Editing a minibinder against a methionyl-tRNA synthetase domain

A phenylalanine of the target offers its ring to the binder, flanked by a tyrosine, a leucine and a methionine. The target is the methionyl-tRNA synthetase anticodon-binding domain-containing protein of an unclassified Vulcanisaeta, possibly just one domain of it, and the binder is a three-helix design of 65 residues. All structures here are computed predictions, and every effect is scored at the modelled interface rather than measured.

Target sequence: MLNDVIGNFIHRVLTFIATRFNGVVPGGDLKDVDIRYRDEALAHFKNAEDHYEKIELRDALLETVETARVGNKYLNERQPWELIKTNKDEAGTVITNALHIVKASSIALWPIIPRSMEELWAMAGFGNLRWSDAYEPPRPGTKVINVRPLFKKISYEEFKSMLKKLEEIRNEKDKGKYPWEQVWLPK

Starting binder: DDAIFQFVISAKENDFPGMDEEMKKDIKKFIKIVLEEMDDSGDDSKEVKFQRKILEKLLEDLDDQ

The two are predicted to dock like this:
């Protein structure tokens, strides 16, 4: 569910920018309909935040998914793939606004899958994001690069191997023998 | 990395009752290590606090089985 809804939304937006705008975020001025969708998505983002604060983690995740669902509904209504045929500037406005919703969704999802979201931020040109950056639209001219699938499951055997490596790093850190920066771990 | 987080989340979504005791033990160990690293970092950002809440809740859920 999480990978299906959010992954699909992210893929649709990034691929469209990469293929139809040469990977350059086009920008543009929002119409009333665009503002309504953006505000609806951000309301779900705020709801997710409130749920995280109350340790209502299921509801926080559901609101995060709803942020992306609004994004998918927005794309279906505005149809930038059709719009681009007659009005490239307006299609650019729509896809930039959708990218804003991608950004907000990714921030709400970071506490669960931080490395995947940081990888997304690098692909989308967002840089390192803080929670409040969800309310800041993407900057026109930003480059979208290396669009690829972000979600990958691992086997229990792979997990055990990684866990064993993590324990070894912990033990050596406690002994002061190896610098932690030689091991690639998420902060 | 995220692969480890995704495995833990996936295990929760697939329902912990089907998980053997060794797998639960390994997942608990992973969560405790991550929580210690977060304490050592001193990062008080909102997003890290939310991540802590998630990991602590998962650990409670594993103990309730």
């Amino acid at each position: 569910m999480l990978n299906d809804v959010i992954g699909n939304f992210i893929h649709r937006v990034l691929t469209f920018i990469a293929t139809r705008f040469n990977g350059v975020v086009p920008g543009g001025d929002l119409k009333d309909v665009d503002i309504r969708y953006r505000d609806e998505a951000l309301a779900h983002f705020k709801n997710a935040e409130d749920h995280y604060e109350k340790i209502e983690l299921r509801d926080a995740l559901l609101e995060t998914v709803e942020t992306a669902r609004v994004g998918n509904k927005y794309l279906n209504e505005r149809q930038p793939w059709e719009l681009i045929k007659t009005n490239k500037d307006e299609a650019g406005t729509v896809i930039t606004n959708a990218l804003h919703i991608v950004k907000a969704s990714s921030i709400a999802l970071w506490p669960i899958i931080p490395r995947s979201m940081e990888e997304l931020w690098a692909m989308a040109g967002f840089g390192n994001l803080r929670w409040s950056d969800a309310y800041e639209p993407p900057r026109p001219g930003t480059k979208v690069i290396n669009v690829r699938p972000l979600f990958k499951k691992i086997s229990y055997e792979e997990f055990k191997s990684m866990l064993k490596k993590l324990e070894e790093i912990r033990n050596e850190k406690d002994k002061g023998k190896y610098p932690w920066e030689q091991v690639w771990l998420p902060k | 990395d995220d692969a480890i987080f995704q495995f833990v989340i996936s295990a929760k979504e697939n329902d912990f009752p089907g998980m053997d005791e060794e797998m639960k033990k390994d997942i608990k160990k992973f969560i405790k290590i991550v929580l210690e690293e977060m304490d050592d970092s001193g990062d008080d950002s909102k997003e890290v606090k939310f991540q802590r809440k998630i990991l602590e809740k998962l650990l409670e859920d594993l103990d309730d089985q």

Each variant is made from the current lead, the best design so far, and compared with it. Edited residues always belong to the binder.

Problem: Asp26 hydrogen-bonds to target Tyr156 and rests against target Leu163, while Lys53 bonds to the backbone of target Glu53 and touches target Ile55. What do Asp26→Thr and Lys53→Ser do?

Solution: The variant scores below the current lead, and no reliable pose emerges. The new side chains may be unable to reach the old hydrogen-bond partners.

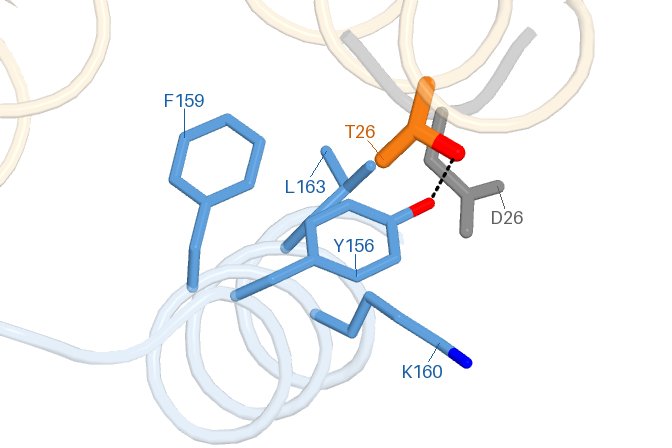
Asp26→Thr near target Tyr156 and Leu163, with the old side chain gray, the new one orange and target residues blue. Only one of the repeated predictions is pictured each time, with dashes for its possible hydrogen bonds; the text follows the consensus of the predictions, so the two can differ.

Problem: In the third helix, Phe50 lies among target Tyr52, Pro111 and Trp131, and Gln51 touches target Trp110 and bonds to the Pro111 backbone. How do Phe50→Lys and Gln51→Thr fare?

Solution: The predicted effect is negative, with the binder's placement uncertain. Lysine brings charge among nonpolar rings and threonine has less reach, so either could be responsible.

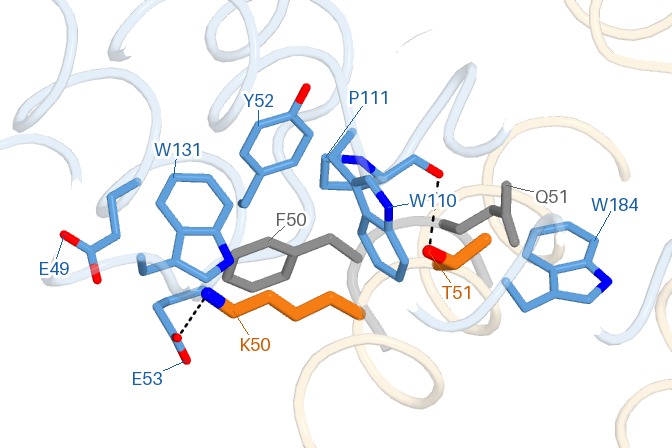
Phe50→Lys and Gln51→Thr with target Tyr52, Trp110, Pro111 and Trp131.

Problem: Phe5 touches target Pro114, Phe30 meets target Phe159 and Leu166, and Glu37 forms a salt bridge with target Arg170. What follows from Phe5→Gln, Phe30→Ile and Glu37→Asp?

Solution: This combination scores below the current lead and yields no trustworthy pose. Removing aromatic rings probably costs nonpolar packing, though the edits cannot be judged separately.

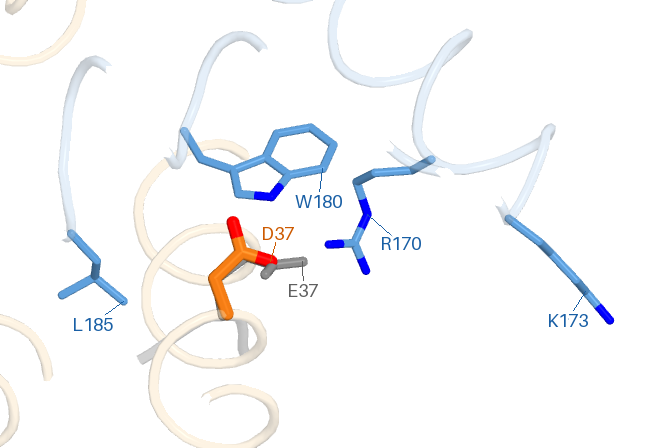
Glu37→Asp near target Arg170, Lys173 and Trp180.

Problem: Phe7 lies along target Ile154, Ser155, Tyr156 and Phe159, Val48 touches target Trp110, and Phe50 adjoins target Tyr52 and Pro111. What about Phe7→Lys, Val48→Ile and Phe50→Lys?

Solution: The effect is predicted to be negative, and the complex is poorly defined. Charges on largely nonpolar patches are a likelier cause than the conservative edit at position 48.

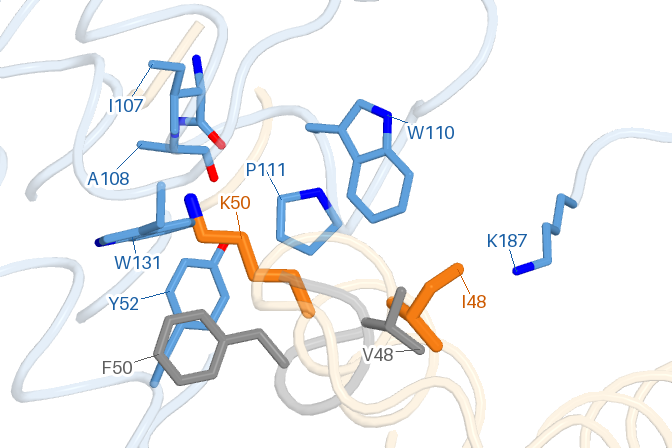
Phe50→Lys and Val48→Ile, laid onto the earlier pose, near target Tyr52, Trp110 and Pro111.

Problem: Glu22 and Glu37 form salt bridges with target Lys160 and Arg170 respectively, and Lys57 touches target Leu57. What happens with Glu22→Arg, Glu37→Arg and Lys57→Arg?

Solution: The variant scores below the current lead, without a dependable pose. Reversing the acidic charges may set up repulsion with this basic stretch of the target.

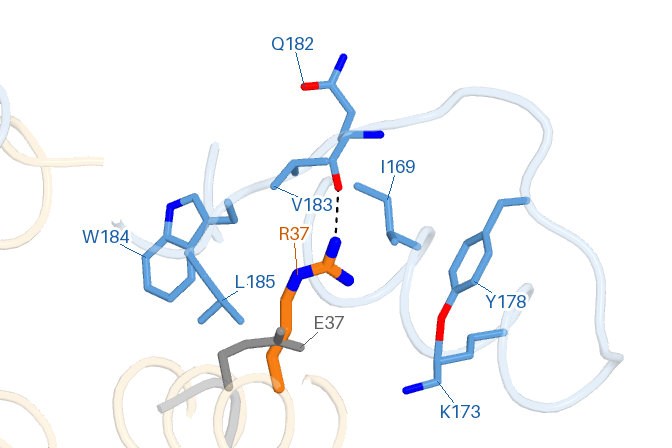
Glu37→Arg near target Ile169, Lys173 and Trp184.

Problem: Glu36 also forms a salt bridge with target Arg170. What does Glu36→Lys do on its own?

Solution: The score is essentially unchanged, and the current lead stays. Lys36 leans on target Arg170 despite their like charges, binder Ile33 shifts from target Leu166 to Glu167, and binder Met38 reaches target Leu185. The salt bridge seems dispensable, or the new packing offsets its loss.

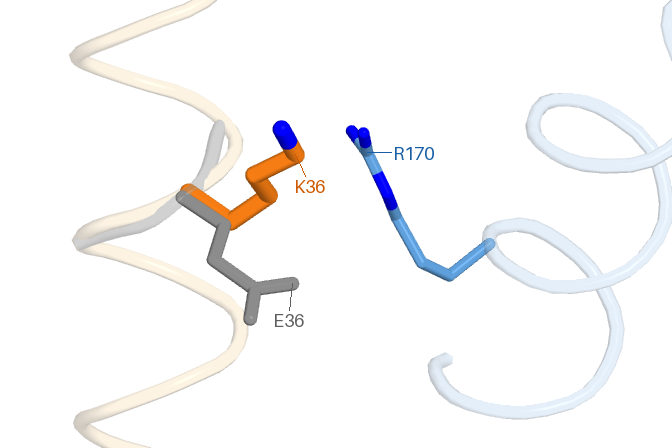
Glu36→Lys beside target Arg170.

Problem: Glu22 pairs with target Lys160 from the binder's second helix. How does Glu22→Phe compare?

Solution: Its predicted effect is negative, and the binder finds no clear position. A bulky, uncharged ring probably suits this polar spot less well than glutamate.

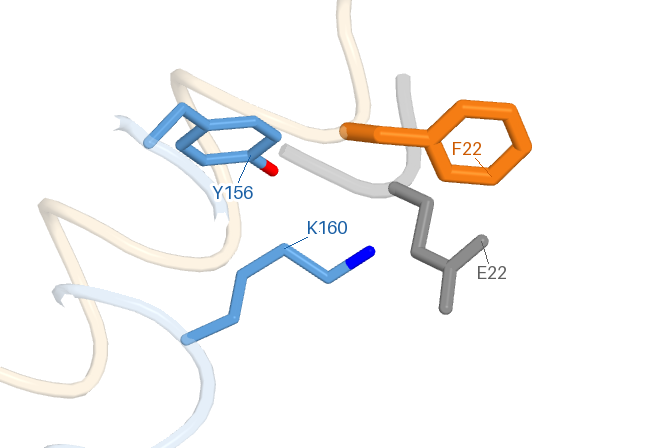
Glu22→Phe near target Tyr156 and Lys160.

Problem: Met23 touches target Tyr156, Glu37 pairs with target Arg170, and Gln51 bonds to the backbone of target Pro111. What comes of Met23→Leu, Glu37→Lys and Gln51→Leu?

Solution: Together they score below the current lead, leaving the pose in doubt. Leucine cannot make glutamine's side-chain hydrogen bond, and lysine may be repelled by the arginine.

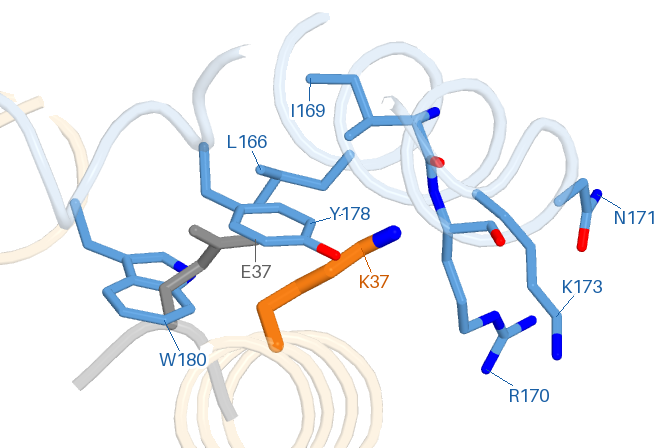
Glu37→Lys near target Leu166, Arg170 and Trp180.

Problem: Phe7 covers the target surface from Ile154 to Phe159, whereas Asp40 has no lasting contact. What is the effect of Phe7→Leu with Asp40→Asn?

Solution: It is predicted to be negative, with no convincing pose. Leucine is nonpolar but lacks a broad, flat face, which may matter beside the target's aromatic rings. A contribution from Asn40 cannot be excluded.

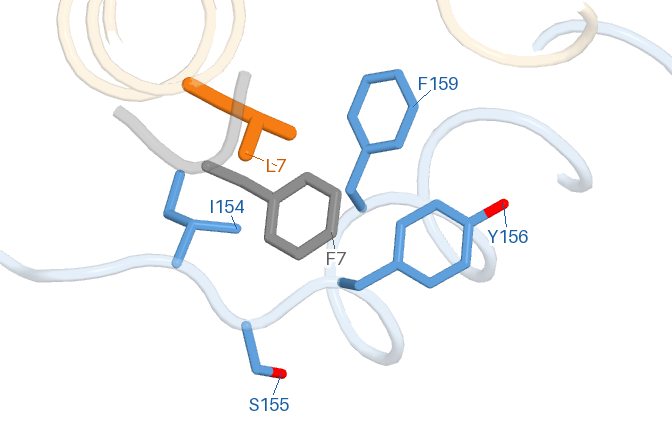
Phe7→Leu with target Ile154, Ser155, Tyr156 and Phe159.

Problem: Glu22 pairs with target Lys160, Lys46 with target Glu49, and Ile54 nestles among target Tyr52, Leu57, Pro111 and Ile112. How do Glu22→Tyr, Lys46→Tyr and Ile54→Tyr fare?

Solution: The variant scores below the current lead and cannot be placed with confidence. Tyrosine may crowd the space around position 54, and the other edits remove charged partners.

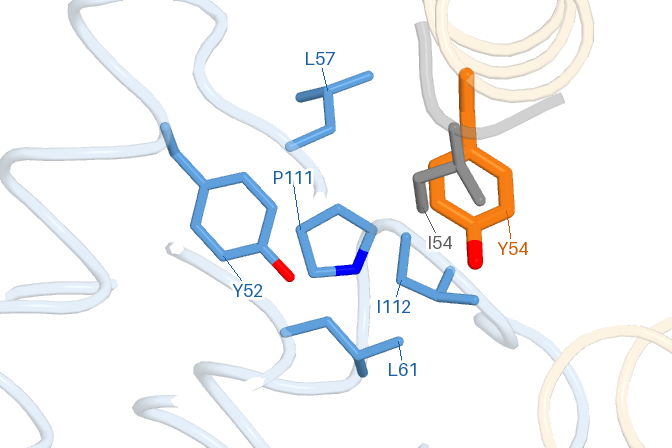
Ile54→Tyr among target Tyr52, Leu57, Pro111 and Ile112.

Problem: Ile9, in the first helix, rests against target Ile112. What does Ile9→Lys do?

Solution: The predicted effect is negative, and the pose is unreliable. Lysine's charge is probably unwelcome against a hydrocarbon side chain, where it may be partly shielded from water.

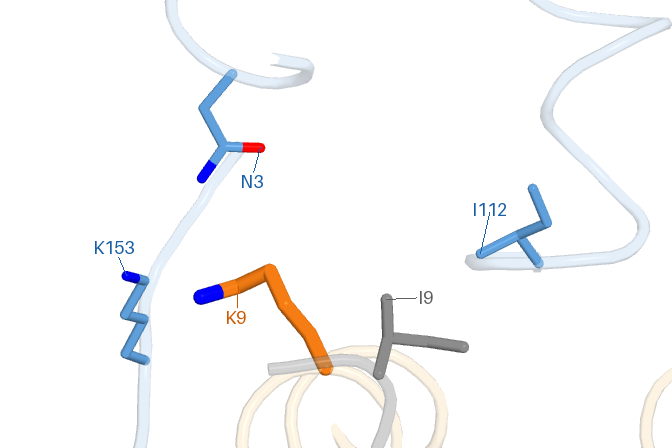
Ile9→Lys, laid onto the earlier pose, near target Asn3, Ile112 and Lys153.

Problem: Asp1 only grazes target Arg115, and Met38 has no consistent target contact. What follows from Asp1→Asn and Met38→Ile?

Solution: The pair scores above the current lead, and both edits are carried forward. Asn1 still only brushes the arginine, Ile38 makes no lasting contact, and binder Ile9 loses touch with target Ile112. The contacts do not explain the gain.

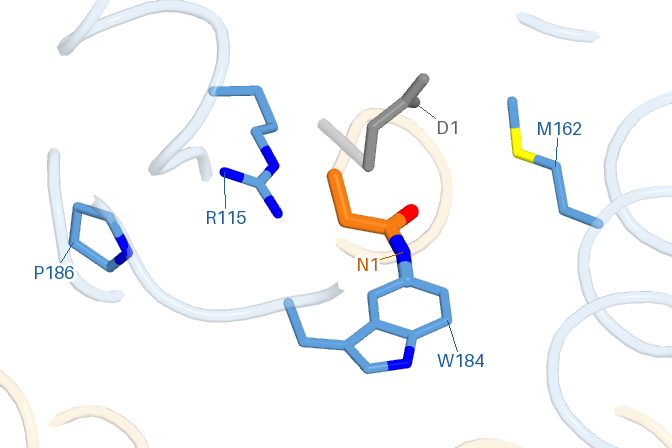
Asp1→Asn with target Arg115, Met162, Trp184 and Pro186.

Problem: In this lead, Ile4 and Lys12 make no stable target contact, and Glu37 lies against target Trp180. What happens with Ile4→Met, Lys12→Phe and Glu37→Met?

Solution: The predicted effect is strongly positive, and this variant becomes the current lead. Met4 reaches target Phe159, Met162 and Leu163. Phe12 settles on target Leu57 and Arg58, bonding to the arginine through its own backbone, and Met37 spans target Leu166 and Trp180.

The pose also shifts: binder Gln6 gains hydrogen bonds to target Ser116 and the Lys152 backbone, while binder Lys46 and Glu47 lose their salt bridges. Broader nonpolar coverage probably explains the gain, but no single edit can claim it.

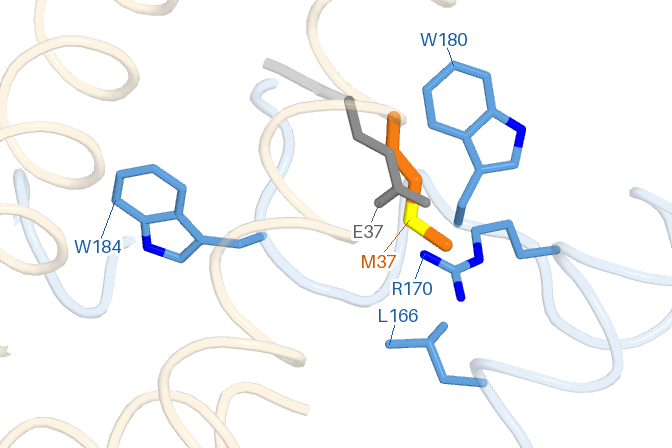
Glu37→Met among target Leu166, Arg170, Trp180 and Trp184.

Problem: Glu13 hydrogen-bonds to the backbone of target Leu2. What is the effect of Glu13→Leu?

Solution: The variant scores above the current lead and replaces it. Leu13 nestles against target Leu61 and Leu62, although binder Ile54 loses contact with target Pro111. Covering these leucines seems worth more than a hydrogen bond from a charged group in nonpolar surroundings.

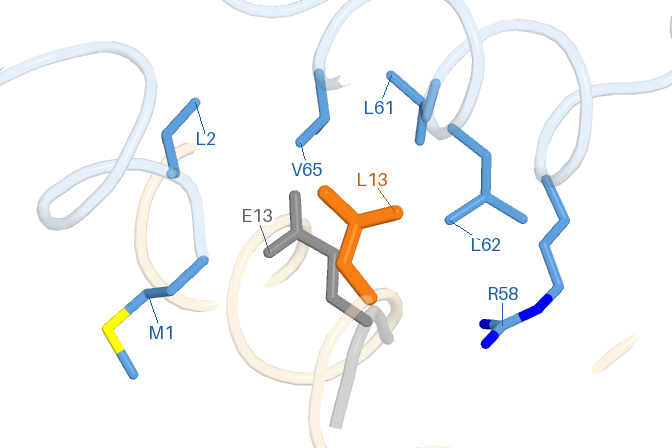
Glu13→Leu with target Leu2, Leu61, Leu62 and Val65.

Problem: The backbone of Glu22 now bonds to target Tyr156, Ile27 touches target Phe159, and Met37 spans target Leu166 and Trp180. How do Glu22→Val, Ile27→Thr and Met37→Leu compare?

Solution: They score far below the current lead. Val22 and Thr27 hardly reach their partners, Leu37 keeps target Leu166 but loses Trp180, and binder Phe12 slips off target Leu57. Shorter side chains probably loosen the second helix's fit, which new contacts from binder Ile9 and Ile54 do not offset.

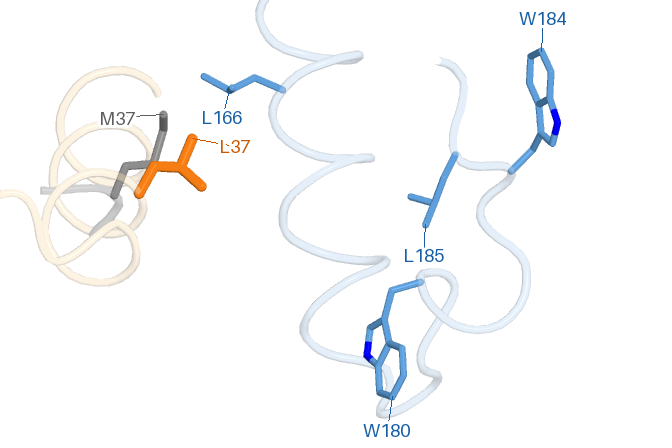
Met37→Leu with target Leu166, Trp180 and Trp184.

Problem: Phe30 sits against target Phe159 and Leu166. What does Phe30→Ile do by itself?

Solution: The predicted effect is strongly negative. Ile30 keeps both partners and adds target Leu163, while binder Ile33 loses target Glu167. The list of neighbors hardly explains so large a drop; a branched side chain presumably fills the space less well than a flat ring.

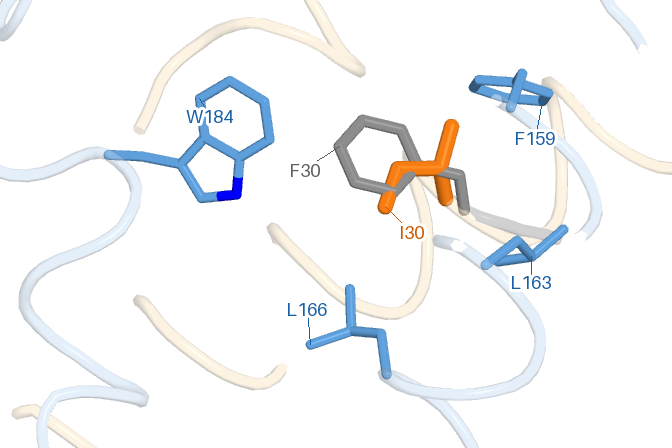
Phe30→Ile among target Phe159, Leu163, Leu166 and Trp184.

Problem: With Phe30 again on target Phe159 and Leu166, how does Phe30→Tyr fare?

Solution: It scores below the current lead, though by less than isoleucine. Tyr30 keeps the same partners, but binder Asp2 and Gln6 lose bonds to the backbone of target Arg115 and Lys152 respectively. The ring probably preserves the shape, while its hydroxyl sits awkwardly in a nonpolar patch and may nudge the binder.

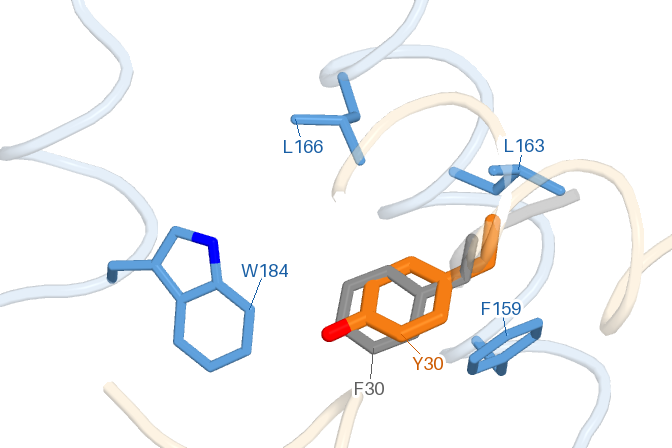
Phe30→Tyr among target Phe159, Leu163, Leu166 and Trp184.

Problem: Ser10 has no regular target contact, and Met23 rests on target Tyr156. What comes of Ser10→Lys and Met23→Glu?

Solution: The predicted effect is negative. Lys10 comes close to the like-charged target Lys153, Glu23 stays against the tyrosine, and binder Gln6 loses contact with target Leu2. Repulsion, a charge against the ring, or both could account for it.

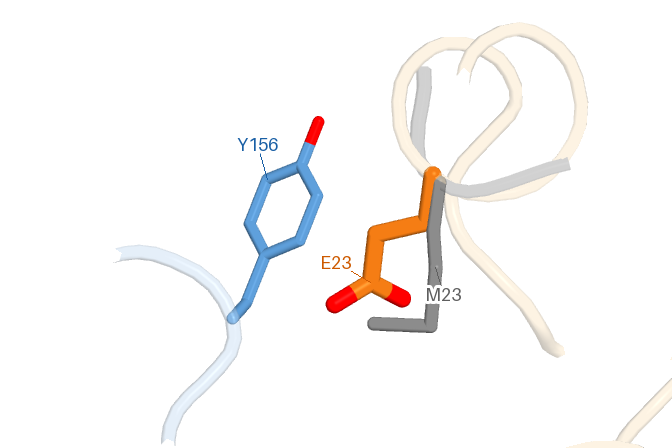
Met23→Glu beside target Tyr156.

The best design overall carries Asp1→Asn, Ile4→Met, Lys12→Phe, Glu13→Leu, Glu37→Met and Met38→Ile. It scores far above the start, and its interface is predicted with confidence.

Final binder: NDAMFQFVISAFLNDFPGMDEEMKKDIKKFIKIVLEMIDDSGDDSKEVKFQRKILEKLLEDLDDQ

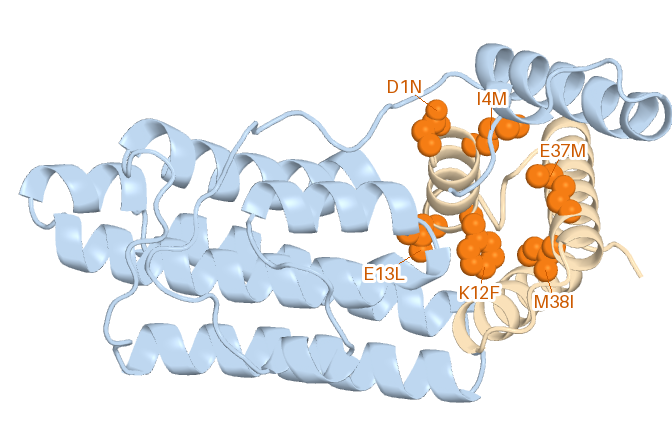
The final complex, with the target pale blue, the binder pale orange and the changed side chains as orange spheres.

The predictions favor broad nonpolar coverage of this target. Around target Tyr156, Phe159 and Leu166, that means binder Met4, Phe7, Met23, Ile27 and Phe30, with Met37 reaching on to target Trp180. On target Leu57, Leu61 and Leu62, it means binder Phe12 and Leu13, with Ile9 alongside, while binder Phe50 and Ile54 cover target Tyr52. Single edits support phenylalanine at 30, leucine at 13, isoleucine at 9 and glutamate at 22; the other preferences rest on combined edits or modelled contacts.

Polar groups complete the modelled interface: binder Asp2 and Gln6 bond to target Ser116, Asp26 to target Tyr156, and Gln51 to the backbone of target Pro111. Salt bridges appear less decisive, since the charge at binder position 36 can be reversed with little effect.

The predictions disfavor charges on the nonpolar patches, a branched or hydroxyl-bearing replacement for binder Phe30, and a bulky ring at position 22. More tentatively, they also disfavor shortening the second helix's contacting side chains and placing lysine beside target Lys153.